# Fitting a minibinder to a MoaD/ThiS family protein

Let's begin with an arginine. It reaches out from a strand of our target, a MoaD/ThiS family protein from Tissierellia, bringing a positive charge to a site it shares with greasy leucines and an isoleucine.

Here is the target: MIKTKVRFASYLQEITGAWEEAWQISDGSNIYELIDKLIACYGKKLEDAIYGEDGEQRPGLRILLNGRDIRFLDDEKLVLSNGDIVLILPVLAGG

And here is our starting binder, 73 residues long: SAEREAFERRFNELSRRFREAARRGDAKAASRLLFDLTVLREQYVARNPEDYGLFQDELDRLWEILRRLRAAQ

The predicted pose of the binder on its target:
């Protein structure tokens, strides 16, 4: 088991009740497996905050691994390590 | 711009506080400040995509400092 921390910003804290939580996950798990566990825990409210109706991550929703947006990480970098910090953050795009 | 100047001022203030917390070994305060810095930057670049790289190198350095600080605890 590896230990990670998951942080929730903005209105996501209303869904989770916390800005940070400790999460244990199996060795070799990637960030999407962690997100699946979060959704299993918090239900459709979190799922709808992260994913659109097409099943794709919402454009205004960032997922950062140790400060880096996962959209720009190579797949091997998405495998979680002990002590990793994951941030889930809705953003307000400018005009 | 006024928005960019305000962002830079706030980012530099929080970065200074992060470095002070790290110097004294306060991993909890440093970690919270890095959360605030990350949120601040992500919100700014979402509104100002032309500035996407602004302070990214600095933020990367602060993440490495935090990683080392936590490993020493």
């Amino acid at each position: 088991m590896i230990k990670t921390k998951v942080r929730f910003a903005s209105y996501l804290q209303e869904i989770t009740g916390a800005w940070e939580e400790a999460w244990q996950i199996s060795d070799g798990s990637n960030i999407y497996e962690l997100i699946d566990k979060l959704i299993a825990c918090y239900g459709k409210k979190l799922e709808d905050a992260i994913y659109g109706e097409d099943g794709e991550q919402r454009p205004g929703l960032r997922i950062l691994l140790n400060g880096r947006d996962i959209r720009f990480l190579d797949d091997e970098k998405l495998v979680l390590s002990n002590g990793d910090i994951v941030l889930i953050l809705p953003v307000l795009a400018g005009g | 711009s006024a928005e960019r100047e305000a962002f830079e001022r706030r980012f530099n203030e929080l970065s200074r506080r992060f470095r002070e917390a790290a110097r004294r070994g306060d991993a909890k305060a440093a970690s919270r400040l890095l959360f605030d810095l990350t949120v601040l930057r992500e919100q700014y670049v979402a509104r100002n995509p032309e500035d996407y790289g602004l302070f990214q190198d600095e933020l990367d350095r602060l993440w490495e400092i935090l990683r080392r600080l936590r490993a020493a605890q």

That arginine is target R7, and binder S31 hydrogen-bonds to it. The binder's helix 2 lies across target L87 and L89, while helix 3 meets target I85 and the loop from N66 to R68. Every structure and outcome here is computed, with no measured affinity behind it.

## 1. R32→E and R70→K

We first mutate a binder arginine on each of those helices, and the modelled interaction gets much weaker. E32 still rests against target W19. K70, however, loses arginine's hydrogen bond to the target's G83 backbone and only grazes I85, while binder E42 slips off target L89. These uncompensated losses may explain the drop.

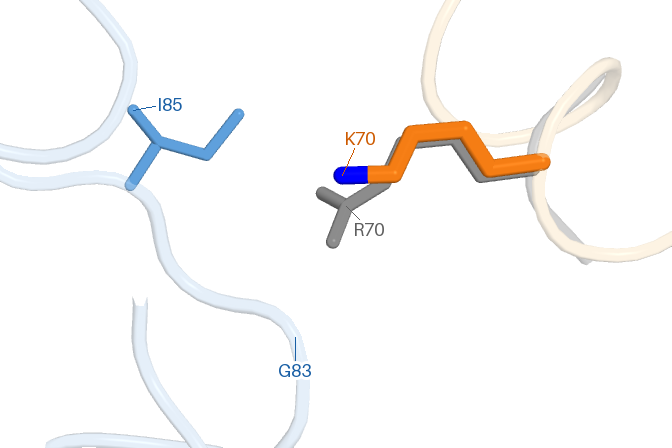
R70→K beside target G83 and I85, with the old side chain gray, the new one orange and target residues blue. In every panel, a dashed line is a polar contact in that particular model; only those that persist from model to model count as bonds in the text.

## 2. E42→L and W63→T

This pair is predicted to be very harmful. On helix 2, L42 keeps target L89 but gives up glutamate's salt bridge to R62 and its contact with L64. On helix 3, tryptophan covers target N66, G67 and I85, whereas little threonine holds none of them. The binder shifts, and S31 lets go of target R7.

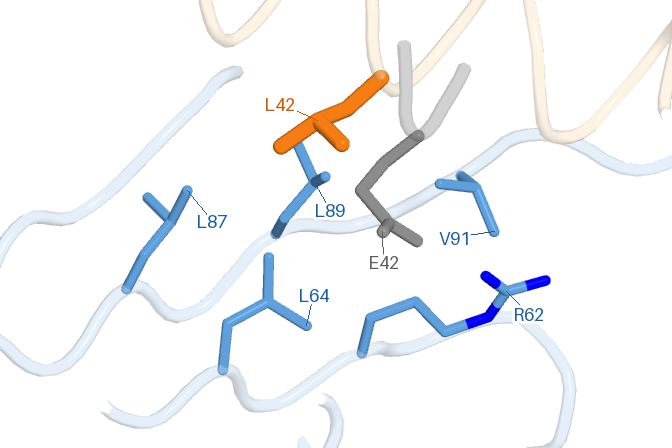
E42→L among target R62, L64, L87, L89 and V91.

## 3. R32→A and R70→K

With alanine at 32 and lysine at 70, the modelled interaction is far weaker. Alanine seems too short to reach target W19. Lysine loses target G83 and I85 yet stays near the positive K5, so we probably keep a repulsion while shedding useful contacts.

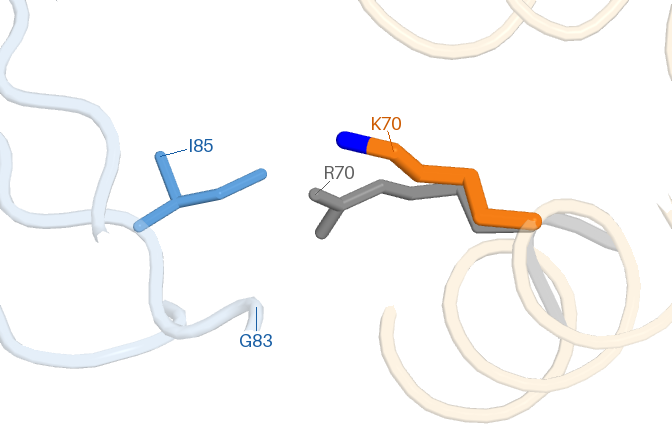
R70→K with target G83 and I85.

## 4. E42→A, Q43→L and R70→H

Together, these mutations are predicted to do great harm. Notice binder Q43, which in the running best hydrogen-bonds to the target backbone at P90 and L92 and leans on V91. A leucine side chain cannot make those bonds. That may contribute, but this design cannot be placed reliably on the target.

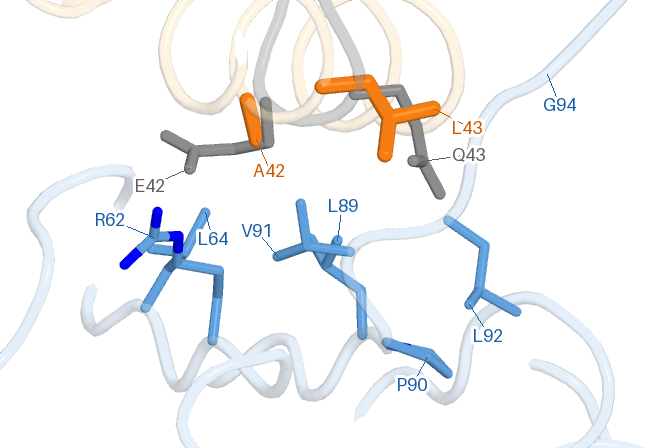
Q43→L and E42→A near target R62, L89, P90, V91 and L92.

## 5. E42→K and Q43→R

Now we make both neighbours positive, and the modelled interaction weakens sharply. No dependable arrangement emerges. Judging from the old contacts, lysine would face the like charge of target R62, and arginine may be too long to copy glutamine's backbone bonds.

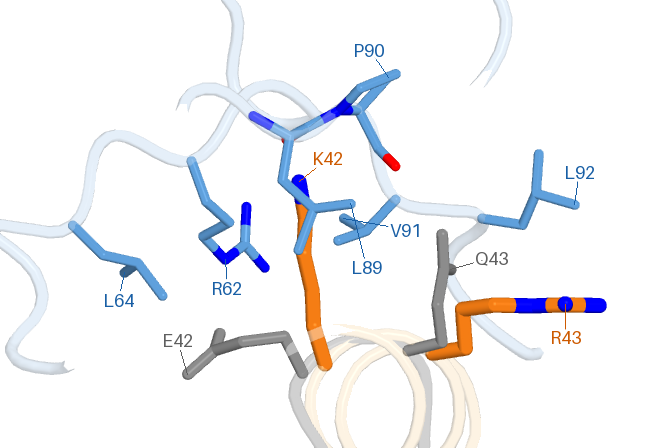
E42→K and Q43→R laid onto the earlier pose, near target R62, P90 and L92.

## 6. E42→G and A46→Q

These helix 2 mutations are predicted to be highly harmful. The binder's position becomes uncertain, so we can only reason from chemistry. Glycine tends to loosen a helix, and glutamine may crowd the spot where alanine meets target V91.

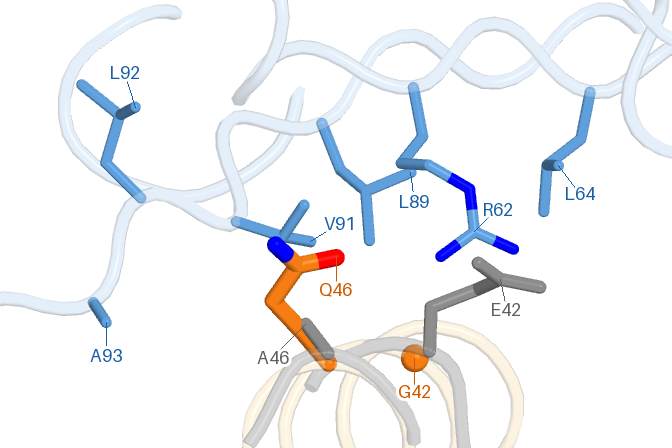
A46→Q and E42→G beside target R62, L89 and V91.

## 7. R32→Q, D60→N and R70→H

Replace these three charged residues, and the modelled interaction gets much weaker. Q32 merely brushes target W19. On helix 3, N60 loses aspartate's salt bridge to target R68, and H70 keeps target I85 without the G83 bond. Binder E42 also leaves target L64. A new contact between binder R67 and target N66 apparently cannot compensate.

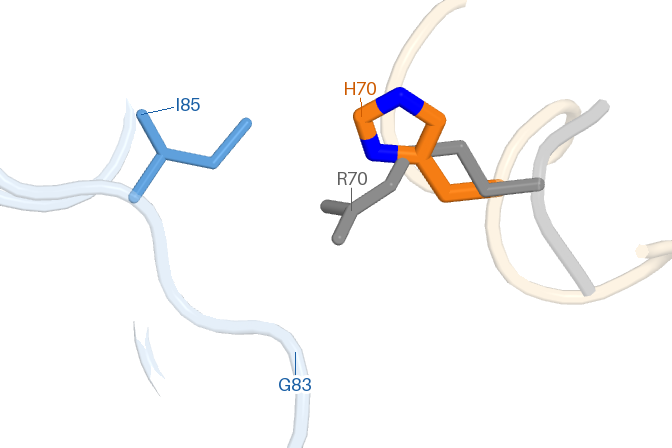
R70→H next to target G83 and I85.

## 8. Y52→E and F55→G

Next we remove two aromatic rings from the binder's connecting loop, which is predicted to be helpful. Tyrosine only skims target F72, and neither F55 nor the new residues hold the target steadily. The contacts don't explain the gain. We carry both mutations forward in the running best.

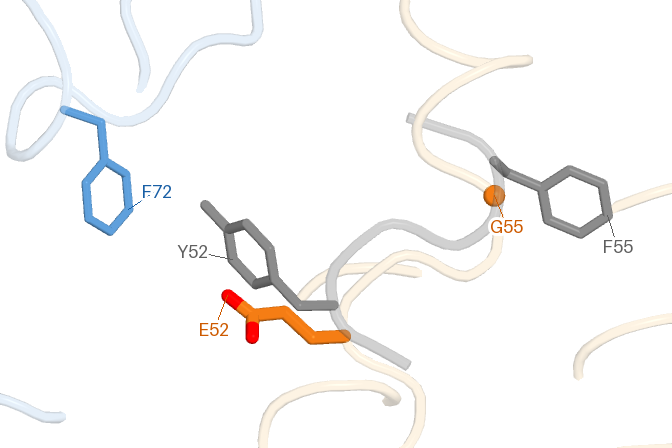
Y52→E and F55→G with target F72.

## 9. F35→Q and W63→N

Here we remove two aromatic rings from the helices, which is predicted to be very harmful. In the running best, F35 lies against target R7, A9, W19 and L87, and W63 covers target N66, G67 and I85. Polar amides probably cover these patches poorly, and the binder finds no convincing placement.

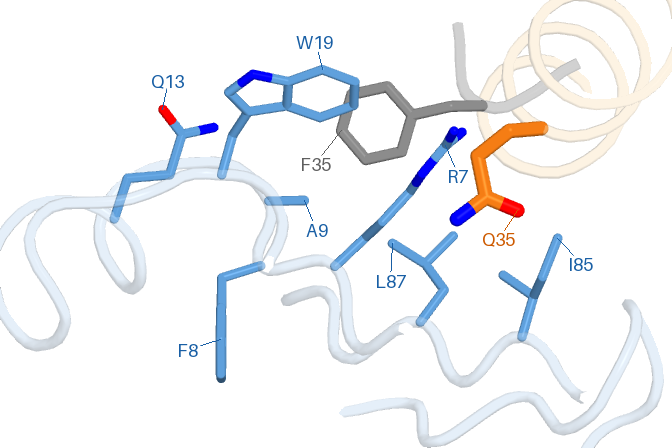
F35→Q among target R7, A9, W19 and L87.

## 10. E42→A and E64→R

The modelled interaction becomes far weaker with this pair. A42 retains target L89 but loses R62 and L64, while position 64, on helix 3, has no lasting contact before or after. Binder E52 gains target F72, and binder W63 bonds to the target's N66 backbone. Meanwhile binder R70 leaves target I85 and approaches K5. That repulsion may matter, though we cannot blame either mutation alone.

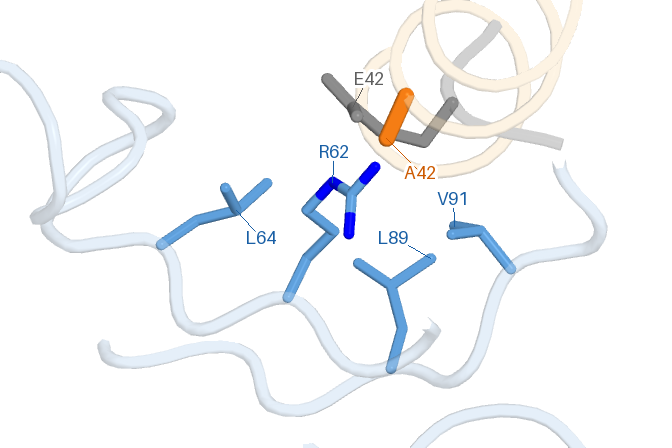
E42→A with target R62, L64, L89 and V91.

## 11. S31→Y, A46→F and R70→K

This trio is predicted to be severely harmful. Large rings replace the serine bonded to target R7 and the alanine against target V91, and the arginine at target G83 goes too. Crowding is plausible, although we have no trustworthy structure in which to check it.

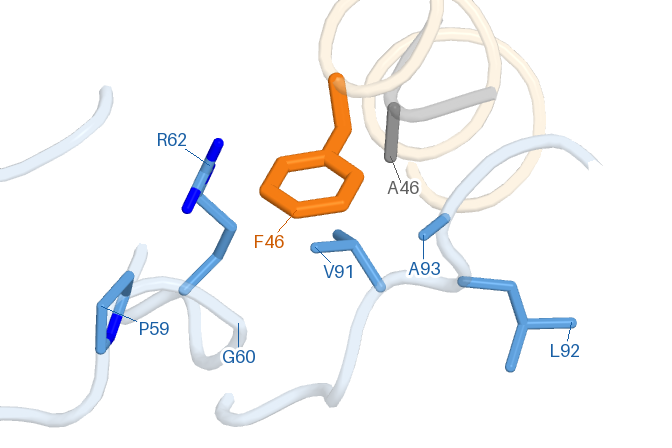
A46→F near target P59, G60, R62 and V91.

## 12. T38→D and R70→Q

With aspartate on helix 2 and glutamine on helix 3, the modelled interaction gets weaker. D38 keeps threonine's contact with target L87 and adds L64, but a charge beside leucines probably pays for shedding water. Q70 loses the bond to target G83 and scarcely reaches I85. Binder E42 also nears the like-charged target D69.

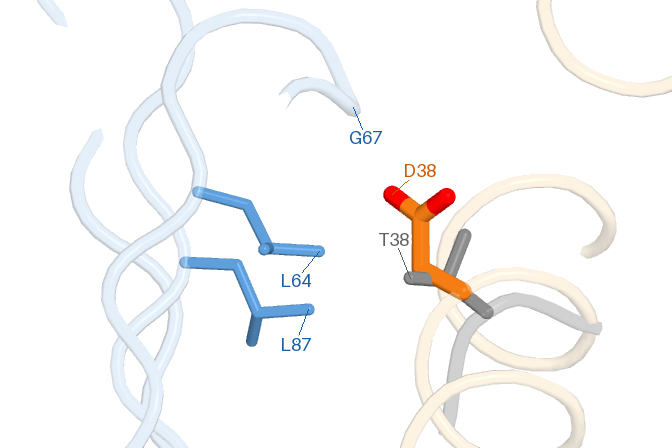
T38→D beside target L64, G67 and L87.

## 13. W63→Y and R70→E

Both mutations sit on helix 3, and the modelled interaction gets stronger. Tyrosine covers target N66, G67 and I85, just as tryptophan does. Glutamate trades arginine's contacts at target G83 and I85 for a salt bridge with K5, and binder Q56 gains a hydrogen bond to the target's G67 backbone. Matching charges is an appealing explanation, but the mutations come together, and both join the running best.

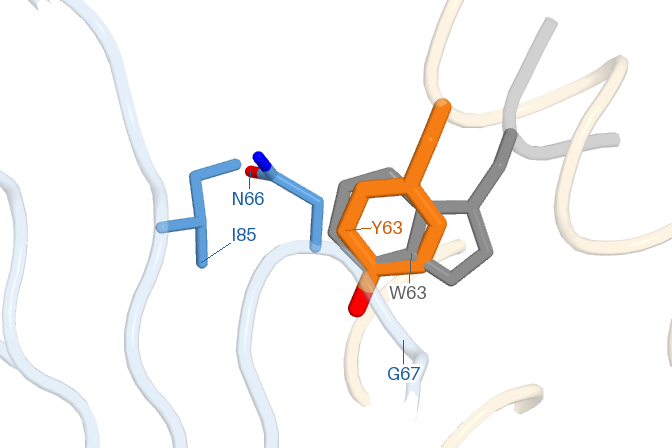
W63→Y against target N66, G67 and I85.

## 14. T38→M and Q56→S

Lengthening one side chain and shortening another is predicted to be very harmful. Methionine may not fit where threonine meets target L87. Serine, on helix 3, may fall short of target G67 and R68, which glutamine reaches. With the binder's placement unresolved, both remain guesses.

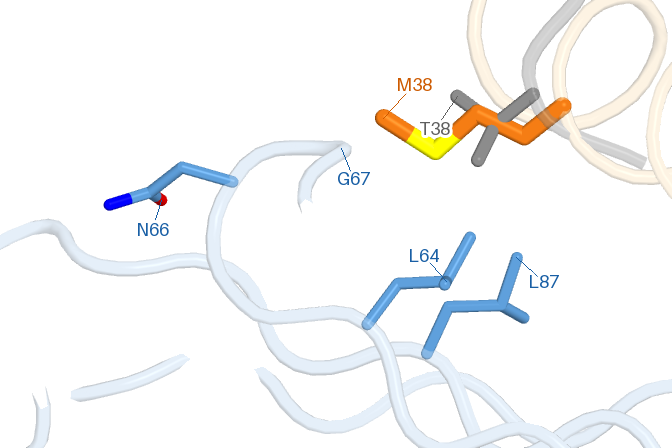
T38→M among target L64, N66, G67 and L87.

## 15. L34→A, F35→T and E42→A

We shrink three side chains on helix 2, and the combination is predicted to be helpful. Position 34 has no steady partner either way. T35 gives up target A9 and W19, keeps R7 and L87, and adds a hydrogen bond to R7. A42 loses the bridge to target R62 and most of its packing, but escapes the negative D69.

Elsewhere, binder T38 gains target L64 and G67, and binder L59 also meets G67. Perhaps the smaller residues together let the helices settle closer. All three enter the running best.

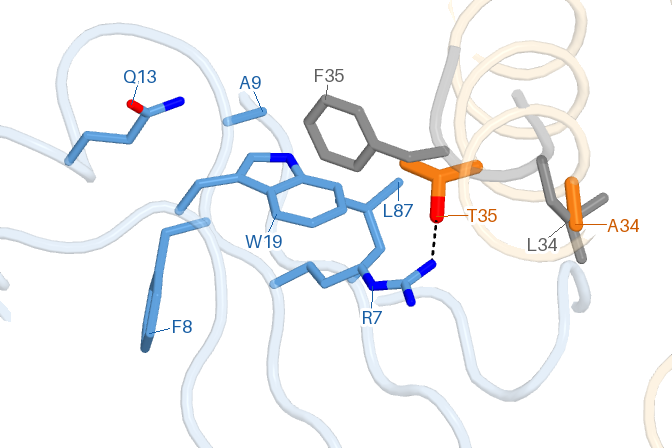
F35→T and L34→A near target R7, A9, W19 and L87.

## 16. L59→M and Y63→K

These helix 3 mutations leave the modelled interaction much weaker. They replace the leucine on target G67 and the ring spanning target N66, G67 and I85. We get no reliable view of the new contacts, but a flexible, charged lysine seems a poor substitute for a flat ring.

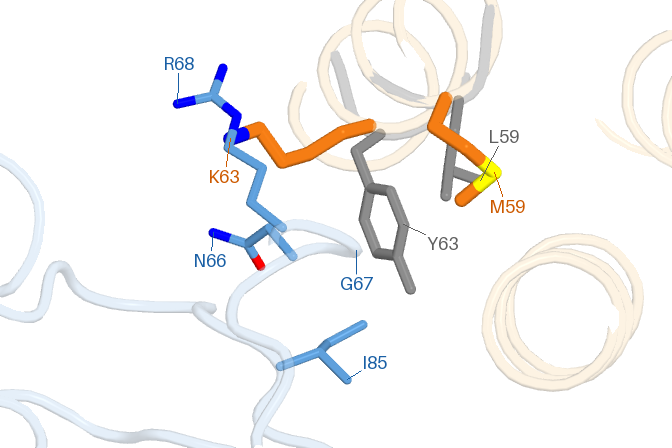
Y63→K and L59→M laid onto the earlier pose, by target N66, G67, R68 and I85.

## What this target wants

Our best overall is design 15, whose modelled interaction is far stronger than that of the start. It carries L34→A, F35→T, E42→A, Y52→E, F55→G, W63→Y and R70→E.

Here is its sequence: SAEREAFERRFNELSRRFREAARRGDAKAASRLATDLTVLRAQYVARNPEDEGLGQDELDRLYEILRRLEAAQ

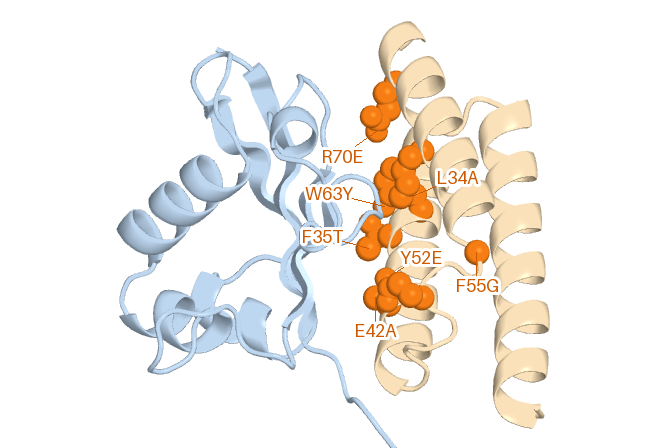
The final complex, with the target pale blue, the binder pale orange and side chains that differ from the start as orange spheres.

So what do the predictions favor? On helix 2, they favor small hydroxyl residues at 31 and 35 for target R7, and glutamine at 43 for the target backbone at P90 and L92. Compact side chains at 38, 39 and 46 cover the target's leucines and V91, while binder R32 rests on target W19.

On helix 3, they favor an aromatic ring at 63, with binder Q56 and L59 also meeting target G67. Acids at 60 and 70 answer target R68 and K5.

They disfavor designs with bulk at binder 31 or 46, methionine or aspartate at 38, or no ring at 63, although none of these is tried alone. And context counts: E42→A appears in two designs predicted to be much weaker and also in our best, so judge each mutation together with its neighbours.